Designing a minibinder against TsaE

A tyrosine on a surface loop is the landmark of this site on TsaE, a bacterial protein of tRNA threonylcarbamoyladenosine biosynthesis. The site also offers leucines, arginines and acidic side chains.

Target sequence: MPAFPPDTGPLKTGHLDTGPSEPGSFETGQSRLLRGPEEQRQFGAALAPTLPPAAVLFLEGELGAGKTTLTSGLIGALGFGGPVTSPTYALIHAYPTPAGRVLHVDAYRVRSVQELYELDLEDLIVGSRLSVVEWGERLYADYPDAMILRLEHLDGEEDVRRVTRLR

Starting binder: SRLVKLLRKLQRKNEKIMAEIGDQITPAERAALESSYATADRILQDPGGASDEEIEDAIHEIVRDMVRTQIAVIQRQ

Predicted structure:
Amino acid sequence: MPAFPPDTGPLKTGHLDTGPSEPGSFETGQSRLLRGPEEQRQFGAALAPTLPPAAVLFLEGELGAGKTTLTSGLIGALGFGGPVTSPTYALIHAYPTPAGRVLHVDAYRVRSVQELYELDLEDLIVGSRLSVVEWGERLYADYPDAMILRLEHLDGEEDVRRVTRLR
Amino acid sequence: SRLVKLLRKLQRKNEKIMAEIGDQITPAERAALESSYATADRILQDPGGASDEEIEDAIHEIVRDMVRTQIAVIQRQ
Repeated sequence: MPAFPPDTGPLKTGHLDTGPSEPGSFETGQSRLLRGPEEQRQFGAALAPTLPPAAVLFLEGELGAGKTTLTSGLIGALGFGGPVTSPTYALIHAYPTPAGRVLHVDAYRVRSVQELYELDLEDLIVGSRLSVVEWGERLYADYPDAMILRLEHLDGEEDVRRVTRLR
Repeated sequence: SRLVKLLRKLQRKNEKIMAEIGDQITPAERAALESSYATADRILQDPGGASDEEIEDAIHEIVRDMVRTQIAVIQRQ
């Protein structure tokens, strides 16, 4: 798989249906269909090199929408070879990689950025190569440069997910 | 109730966290986890004796203590 260059261009707000299956040109408003867990992992793996140091990635989607599968591909691309599990009720998982620590966070019970600071989570995020945050809608305004992806099931397509870049 | 079910799940998670990282936490961190566990346990023994606000406060406390402890352990690694 070719490496994707860092995204240094301005964000676009246009919406496009599925284009080429290359996440490196994945702009705000665009969608991609991911057929099965392997495509979900491949999408995450292709996304990893495009994320700057200490990036925050927000993932939206109901349980089973592919958030953990996409995250496992992303973490694996950064060099982690072990199992990746959902942080739900575990709240935080930390994965050591050669590229630095990756955090996988369930922020459902974080009420504000003030609470994030009070728990020292912001310092942990800044010191990490990447933080993947689920249920972080209350934090979107406080991380304006963070990419937001929405994963959703498609009606009648059990193994297909749509990933949409919301920001 | 839905809040009671969630508090019960969080109490079980508190048990798992103490089992997984108990050798890596300080006495103060252990005391905090045990205190929020005990608060949850008191409510769960008689859920009808607690208001929704009390249950939500217990949920916030046990989540906060687990998260703070996990962060502290990660930072010391």

All structures and binding effects here come from computation, not measurement. The binder has 77 residues, so any higher number belongs to the target. Its first helix lies against that tyrosine, Y89, while its third runs from R109 and R111 across L91 and L119 to L124. Each mutant adds several swaps to the baseline, the best design so far, so an outcome belongs to the whole set.

1. R2E, L6N and L10M alter helix 1, where L6 rests on target Y89, L10 grazes it and R2 has no lasting contact. My guess, following the model, is that they strengthen binding, and this mutant becomes the baseline. N6 now lies against R109, K16 hydrogen-bonds to Y89, and K13 bonds to the T88 backbone. These polar links may outweigh the lost leucine contact.

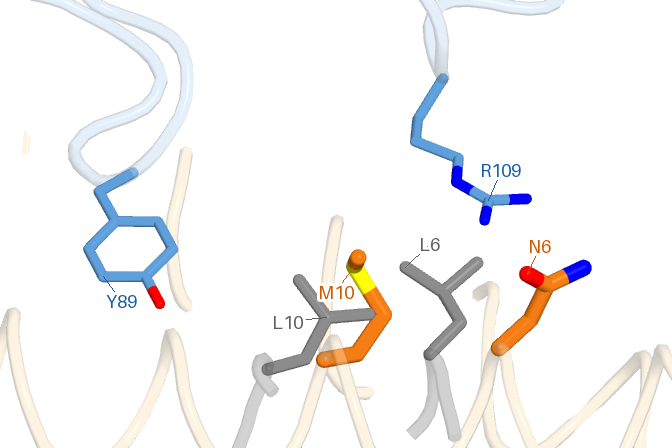
L6N and L10M near Y89 and R109, with old side chains gray, new ones orange and target residues blue. Dashes in these pictures mark polar contacts in a single prediction; the text follows the consensus of the predictions, so the two can differ.

2. Next come N6E, R64A, Q70E and I71L. N6 touches R109, R64 pairs with E118, Q70 bonds to the A90 and I92 backbone, and I71 nestles among I92, L119, D120, L121 and L124. Placed in the baseline, the swaps shift predicted binding unfavorably. E6 gains a salt bridge to R109, but the E118 bridge goes, E70 bonds to the L91 backbone instead, and L71 loses L119 and L121. The losses in helix 3 probably dominate.

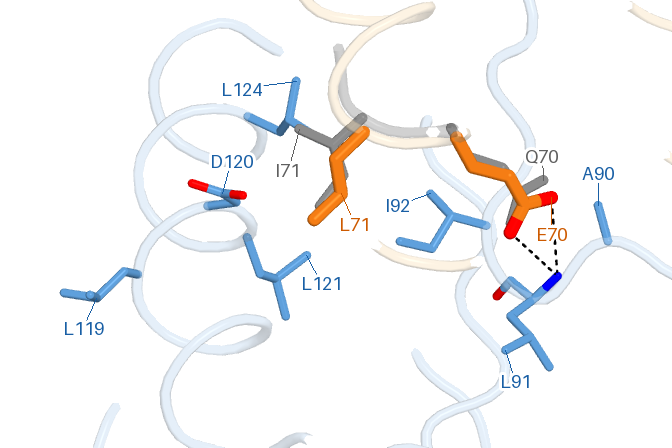
I71L and Q70E beside target A90, L91, I92, L119, L121 and L124.

3. V63A, I74W and Q75R replace a valine against R109, an isoleucine against A94, R101 and L124, and a glutamine skimming D120, D123 and L124. Under these swaps, predicted binding is far worse. The model cannot place the binder reliably; tryptophan may be too bulky, and alanine too small.

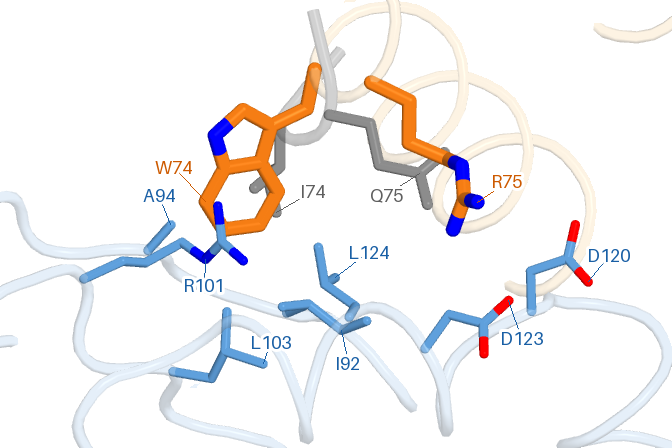
I74W and Q75R with target A94, R101, D120, D123 and L124.

4. Consider E56Y, Q70Y and I71M. E56 only brushes R111, while Q70 holds its backbone bonds and I71 its largely hydrophobic patch. Modelled binding with this set worsens sharply. No dependable complex emerges, though tyrosine plausibly cannot reproduce the bonds of a glutamine amide.

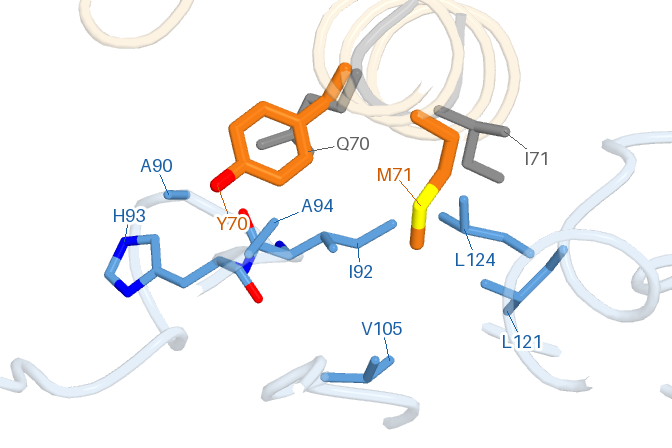
I71M and Q70Y overlaid on the baseline's pose, near target A90, I92, L121 and L124.

5. In I17L, R64Q and R68I, the isoleucine grazes A90 and L91, both arginines lean on L119, and R64 also pairs with E118. My computed guess is that this weakens binding. Q64 and I68 still reach L119, but the salt bridge disappears, as does the K16 bond to Y89. Removing positive charge beside an acidic target helix is a likely cost.

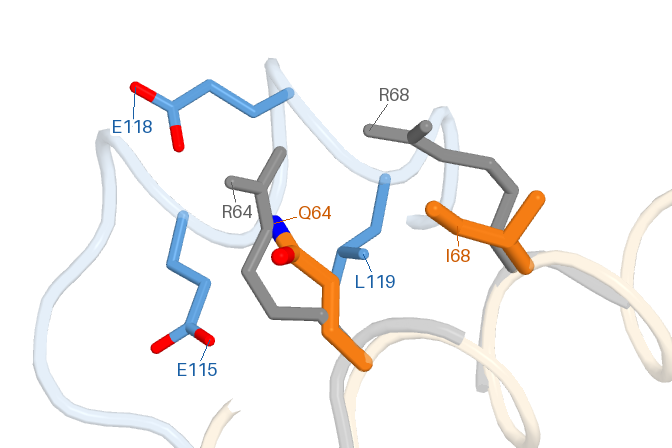
R64Q and R68I facing target E115, E118 and L119.

6. L3A, V63I and V67T change a leucine without lasting contact, the valine against R109, and a valine against L91 and L119. Added to the baseline, they shift predicted binding favorably and are kept. I63 reaches Y89 as well as R109, and T67, shaped much like valine, keeps both leucines. N6 now hydrogen-bonds to Y89 and K9 rests on it, while K16 lets go. Better enclosure of the tyrosine may explain the gain.

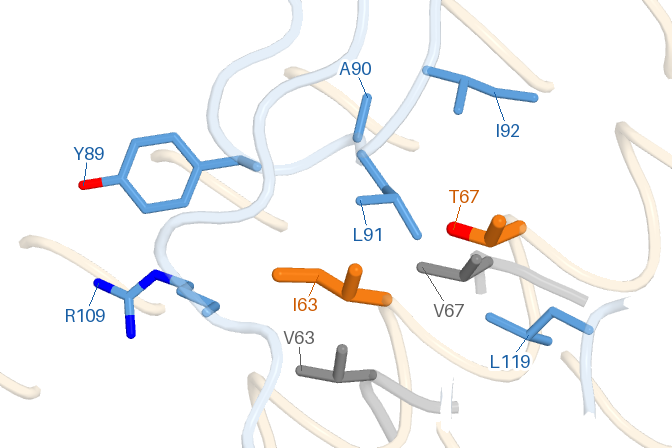
V67T and V63I among target Y89, L91, R109 and L119.

7. Now take H60N, I63L and Q75G. H60 lies against R111 and hydrogen-bonds to E115, I63 spans Y89 and R109, and Q75 skims D120 and D123. Under this trio, computed binding is much worse. N60 hardly reaches R109 and R111, L63 loses Y89, and the salt bridge from binder D57 to R111 breaks. Asparagine seems too short to replace the histidine, and glycine may also loosen the helix.

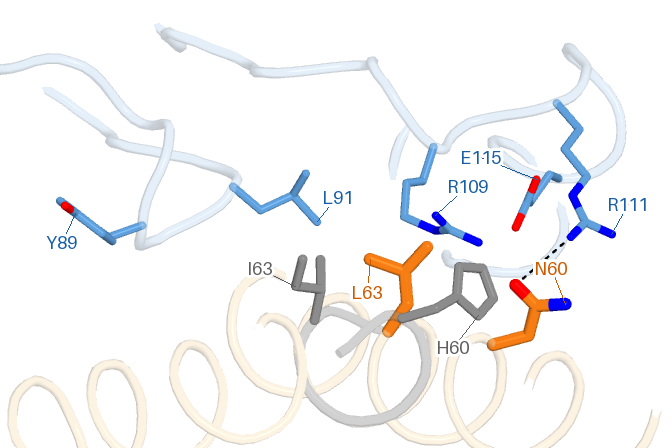
I63L and H60N near target Y89, R109, R111 and E115.

8. K9W, K13W and T67S involve two lysines on Y89, with K13 also touching A90 and bonding to the S86 backbone, and the threonine on L91 and L119. Predicted binding with them worsens. Both tryptophans meet Y89, and W13 bonds to the P87 backbone, but N6 no longer rests on Y89 and S67 loses L119. Threonine's methyl group may matter more than added aromatic surface.

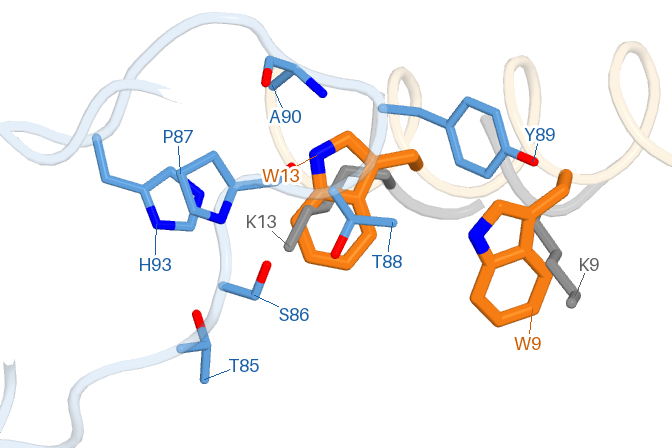
K13W and K9W along the target loop from T85 to A90.

9. K13Y, I63T, R68M and I74R alter the contacts with the S86 to A90 loop, with Y89 and R109, with L119, and with A94, R101 and L124, respectively. My guess from the prediction is that they greatly weaken binding. The binder finds no trustworthy placement. Possibly the polar groups at 63 and 74 suit their surroundings poorly, with R74 facing another arginine.

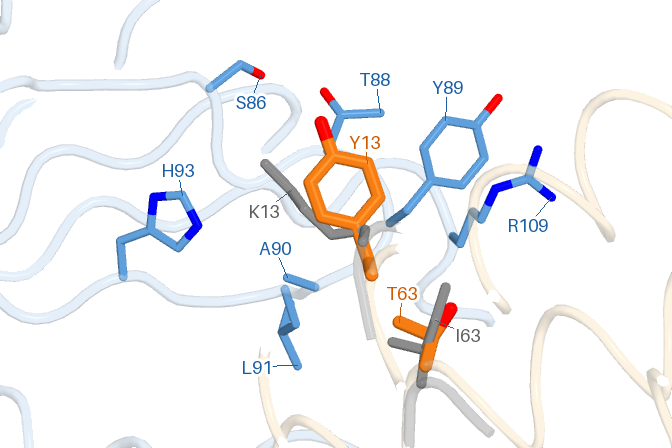
K13Y and I63T overlaid on the baseline's pose, near target S86, Y89, A90 and R109.

10. D57F, I59A and I74T replace the aspartate paired with R111, an isoleucine against R109, and the isoleucine against A94, R101 and L124. In the baseline, they shift modelled binding very unfavorably. The complex is too uncertain to read, but giving up a charge pair and nonpolar bulk together is a plausible cause.

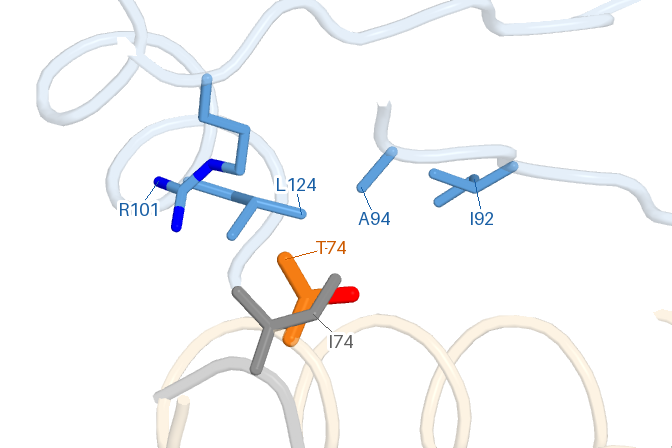
I74T beside target I92, A94, R101 and L124.

11. A3L, N6L and I63V restore starting residues, alongside T69V. A3 and T69 have no lasting contact, N6 bonds to Y89, and I63 touches Y89 and R109. Under these swaps, expected binding is far worse. L6 touches Y89 but cannot hydrogen-bond through its side chain, V63 keeps only R109, and K13 loses S86 and A90. A looser hold on this loop is the likely reason.

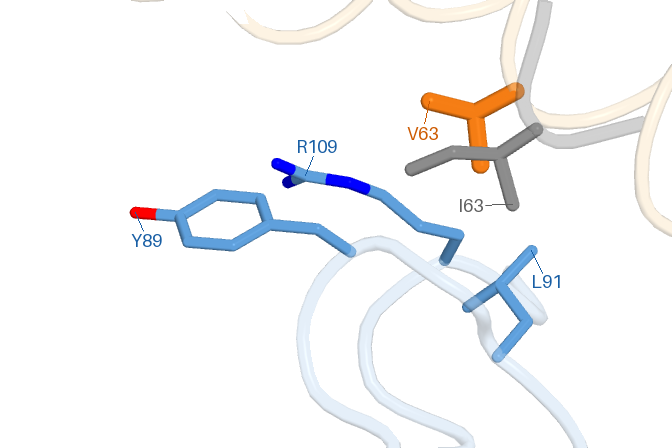
I63V with target Y89, L91 and R109.

12. Turn to R64E, R68K and I71L. In this baseline R64 brushes E115 and L119, R68 leans on L119, and I71 meets L119, L121 and L124. Computed binding with the three worsens greatly. No credible arrangement is found; E64 would bring negative charge toward E115 and E118, so repulsion may contribute.

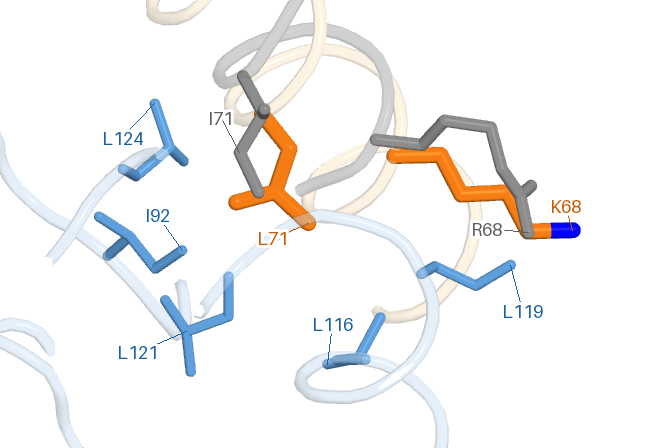
I71L and R68K near target L119, L121 and L124.

13. M10K, I63A and I71L act on the methionine against Y89, the isoleucine spanning Y89 and R109, and the isoleucine among the target leucines. My model-based guess is that they weaken binding severely, and the binder's position is left unresolved. Alanine at 63 and leucine at 71 have both appeared in earlier setbacks, which casts suspicion without isolating either.

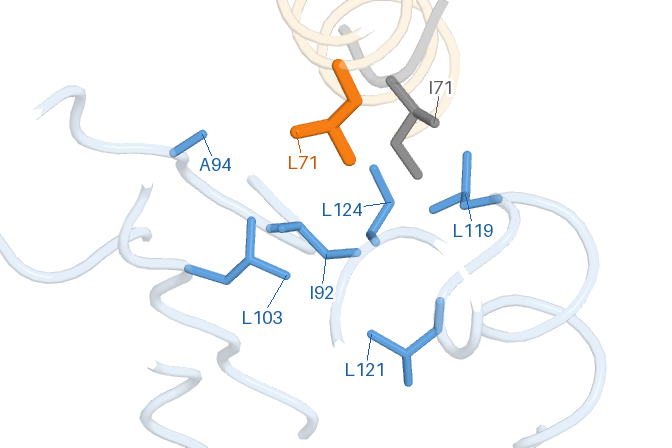
I71L among target I92, L119, L121 and L124.

14. For E56D, I59N and Q75R, the glutamate now pairs with R109, I59 lies against that arginine, and Q75 skims D120 and D123. Put into the baseline, they shift predicted binding unfavorably. R75 forms salt bridges with both aspartates, yet D56 loses R109, N59 hardly touches it, and the hold on Y89 loosens. New charge pairs at one end apparently cannot repay losses at the other.

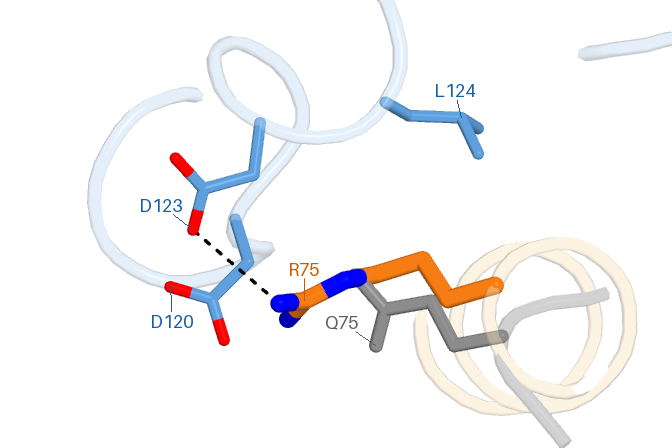
Q75R facing target D120, D123 and L124.

15. K16G, I71V and Q75E change a lysine now without lasting contact, the isoleucine on L119, L121 and L124, and the glutamine near the aspartates. Under them, predicted binding is better, giving a new baseline. V71 keeps only L124, and E75 sits near the like-charged D120, so neither explains the gain directly. However, I63 trades R109 for A90 and L91, and T67 adds I92. The smaller valine may let helix 3 settle differently.

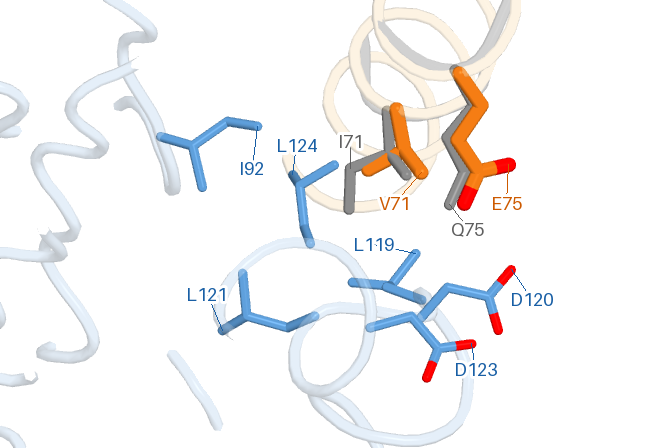
I71V and Q75E near target L119, D120, L121 and L124.

16. I17V, E56M and D57T replace an isoleucine grazing A90 and the acids paired with R109 and R111. Modelled binding with these swaps worsens drastically. The binder cannot be placed with any assurance, which suggests that the target arginines need their negative partners.

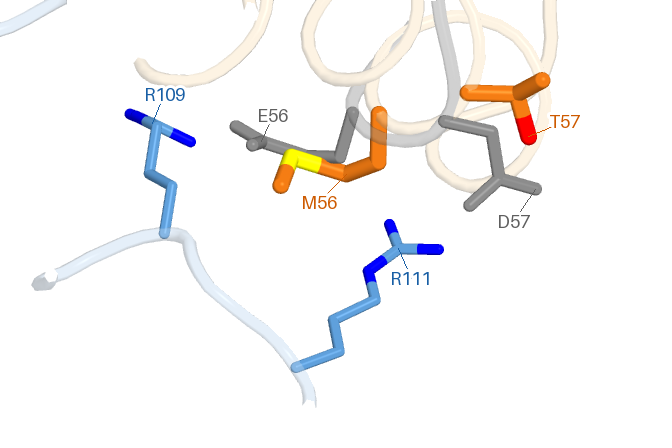
E56M and D57T overlaid on the baseline's pose, beside target R109 and R111.

17. Of the residues changed by Q11L, N14D, I63M and T69V, Q11 and T69 make no lasting contact, N14 brushes Y89, and I63 touches Y89, A90 and L91. My guess from the computation is that the set strengthens binding, and it is carried forward. M63 keeps A90 and L91 and exchanges Y89 for R109, R64 pairs with E115, and K13 moves onto P87. Methionine's flexible reach may help, as the other new side chains stay clear of the target.

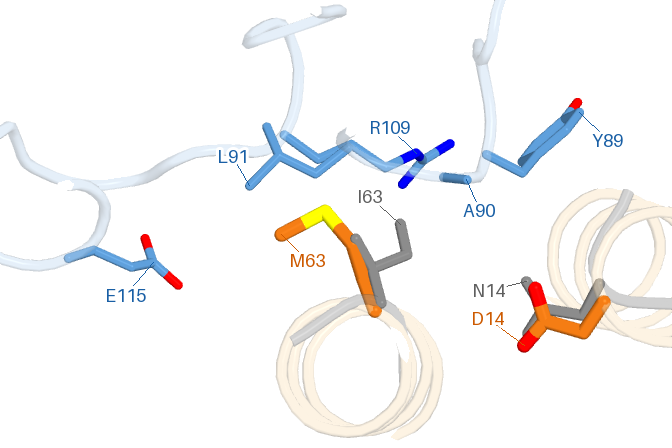
I63M and N14D around target Y89, A90, L91 and R109.

18. K13E, I17P and I74L affect the lysine that bonds to T85 and the S86 backbone and rests on P87, the isoleucine grazing A90, and the isoleucine on A94, R101 and L124. Introduced into the baseline, they shift predicted binding unfavorably. L74 keeps the same partners, while E13 moves to T88 and Y89. The lost lysine bonds, or a proline disturbing helix 1, could be responsible.

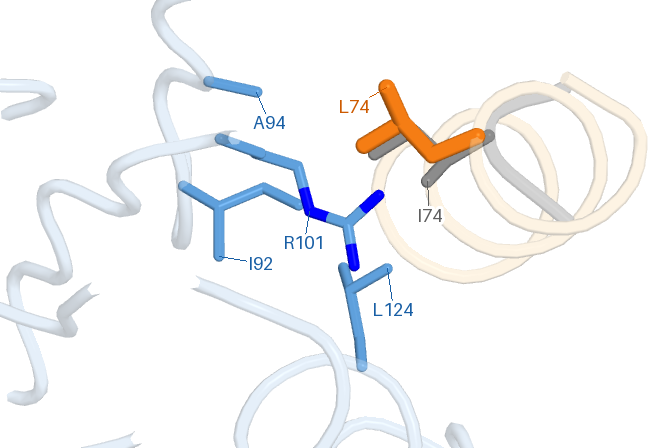
I74L with target I92, A94, R101 and L124.

The best design is mutant 17, which also inherits from mutants 1, 6 and 15. It is predicted to bind far better than the start, with a confidently modelled interface.

Final binder: SEAVKNLRKMLRKDEGIMAEIGDQITPAERAALESSYATADRILQDPGGASDEEIEDAIHEIMRDMTRVQVAVIERQ

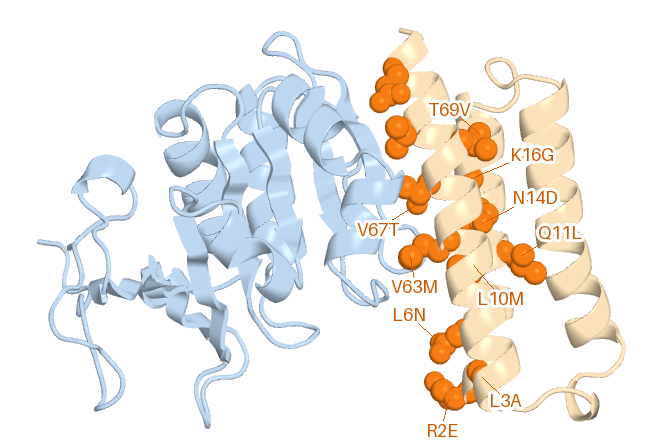
The whole final complex, with the target pale blue, the binder pale orange and side chains that differ from the start as orange spheres.

What does this target want? At its loop, the predictions favor a hydrogen-bonding N6 with K9 and M10 around Y89, and K13 reaching T85 and S86. At R109 and R111 they favor the acids E56 and D57, backed by I59 and by H60, which also bonds to E115. R64 supplies positive charge for E115 and E118, and R68 covers L119.

Along the rest of helix 3, they favor methionine or isoleucine at 63, threonine at 67 against L91 and L119, Q70 for the I92 backbone, and compact, branched V71 and I74 toward L124. Although no swap is tested alone, the predictions argue against stripping the charges at 56, 57 and 64, shrinking 59, 60 or 63, putting leucine or methionine at 71, replacing I74, or adding aromatics at 9, 13 or 70.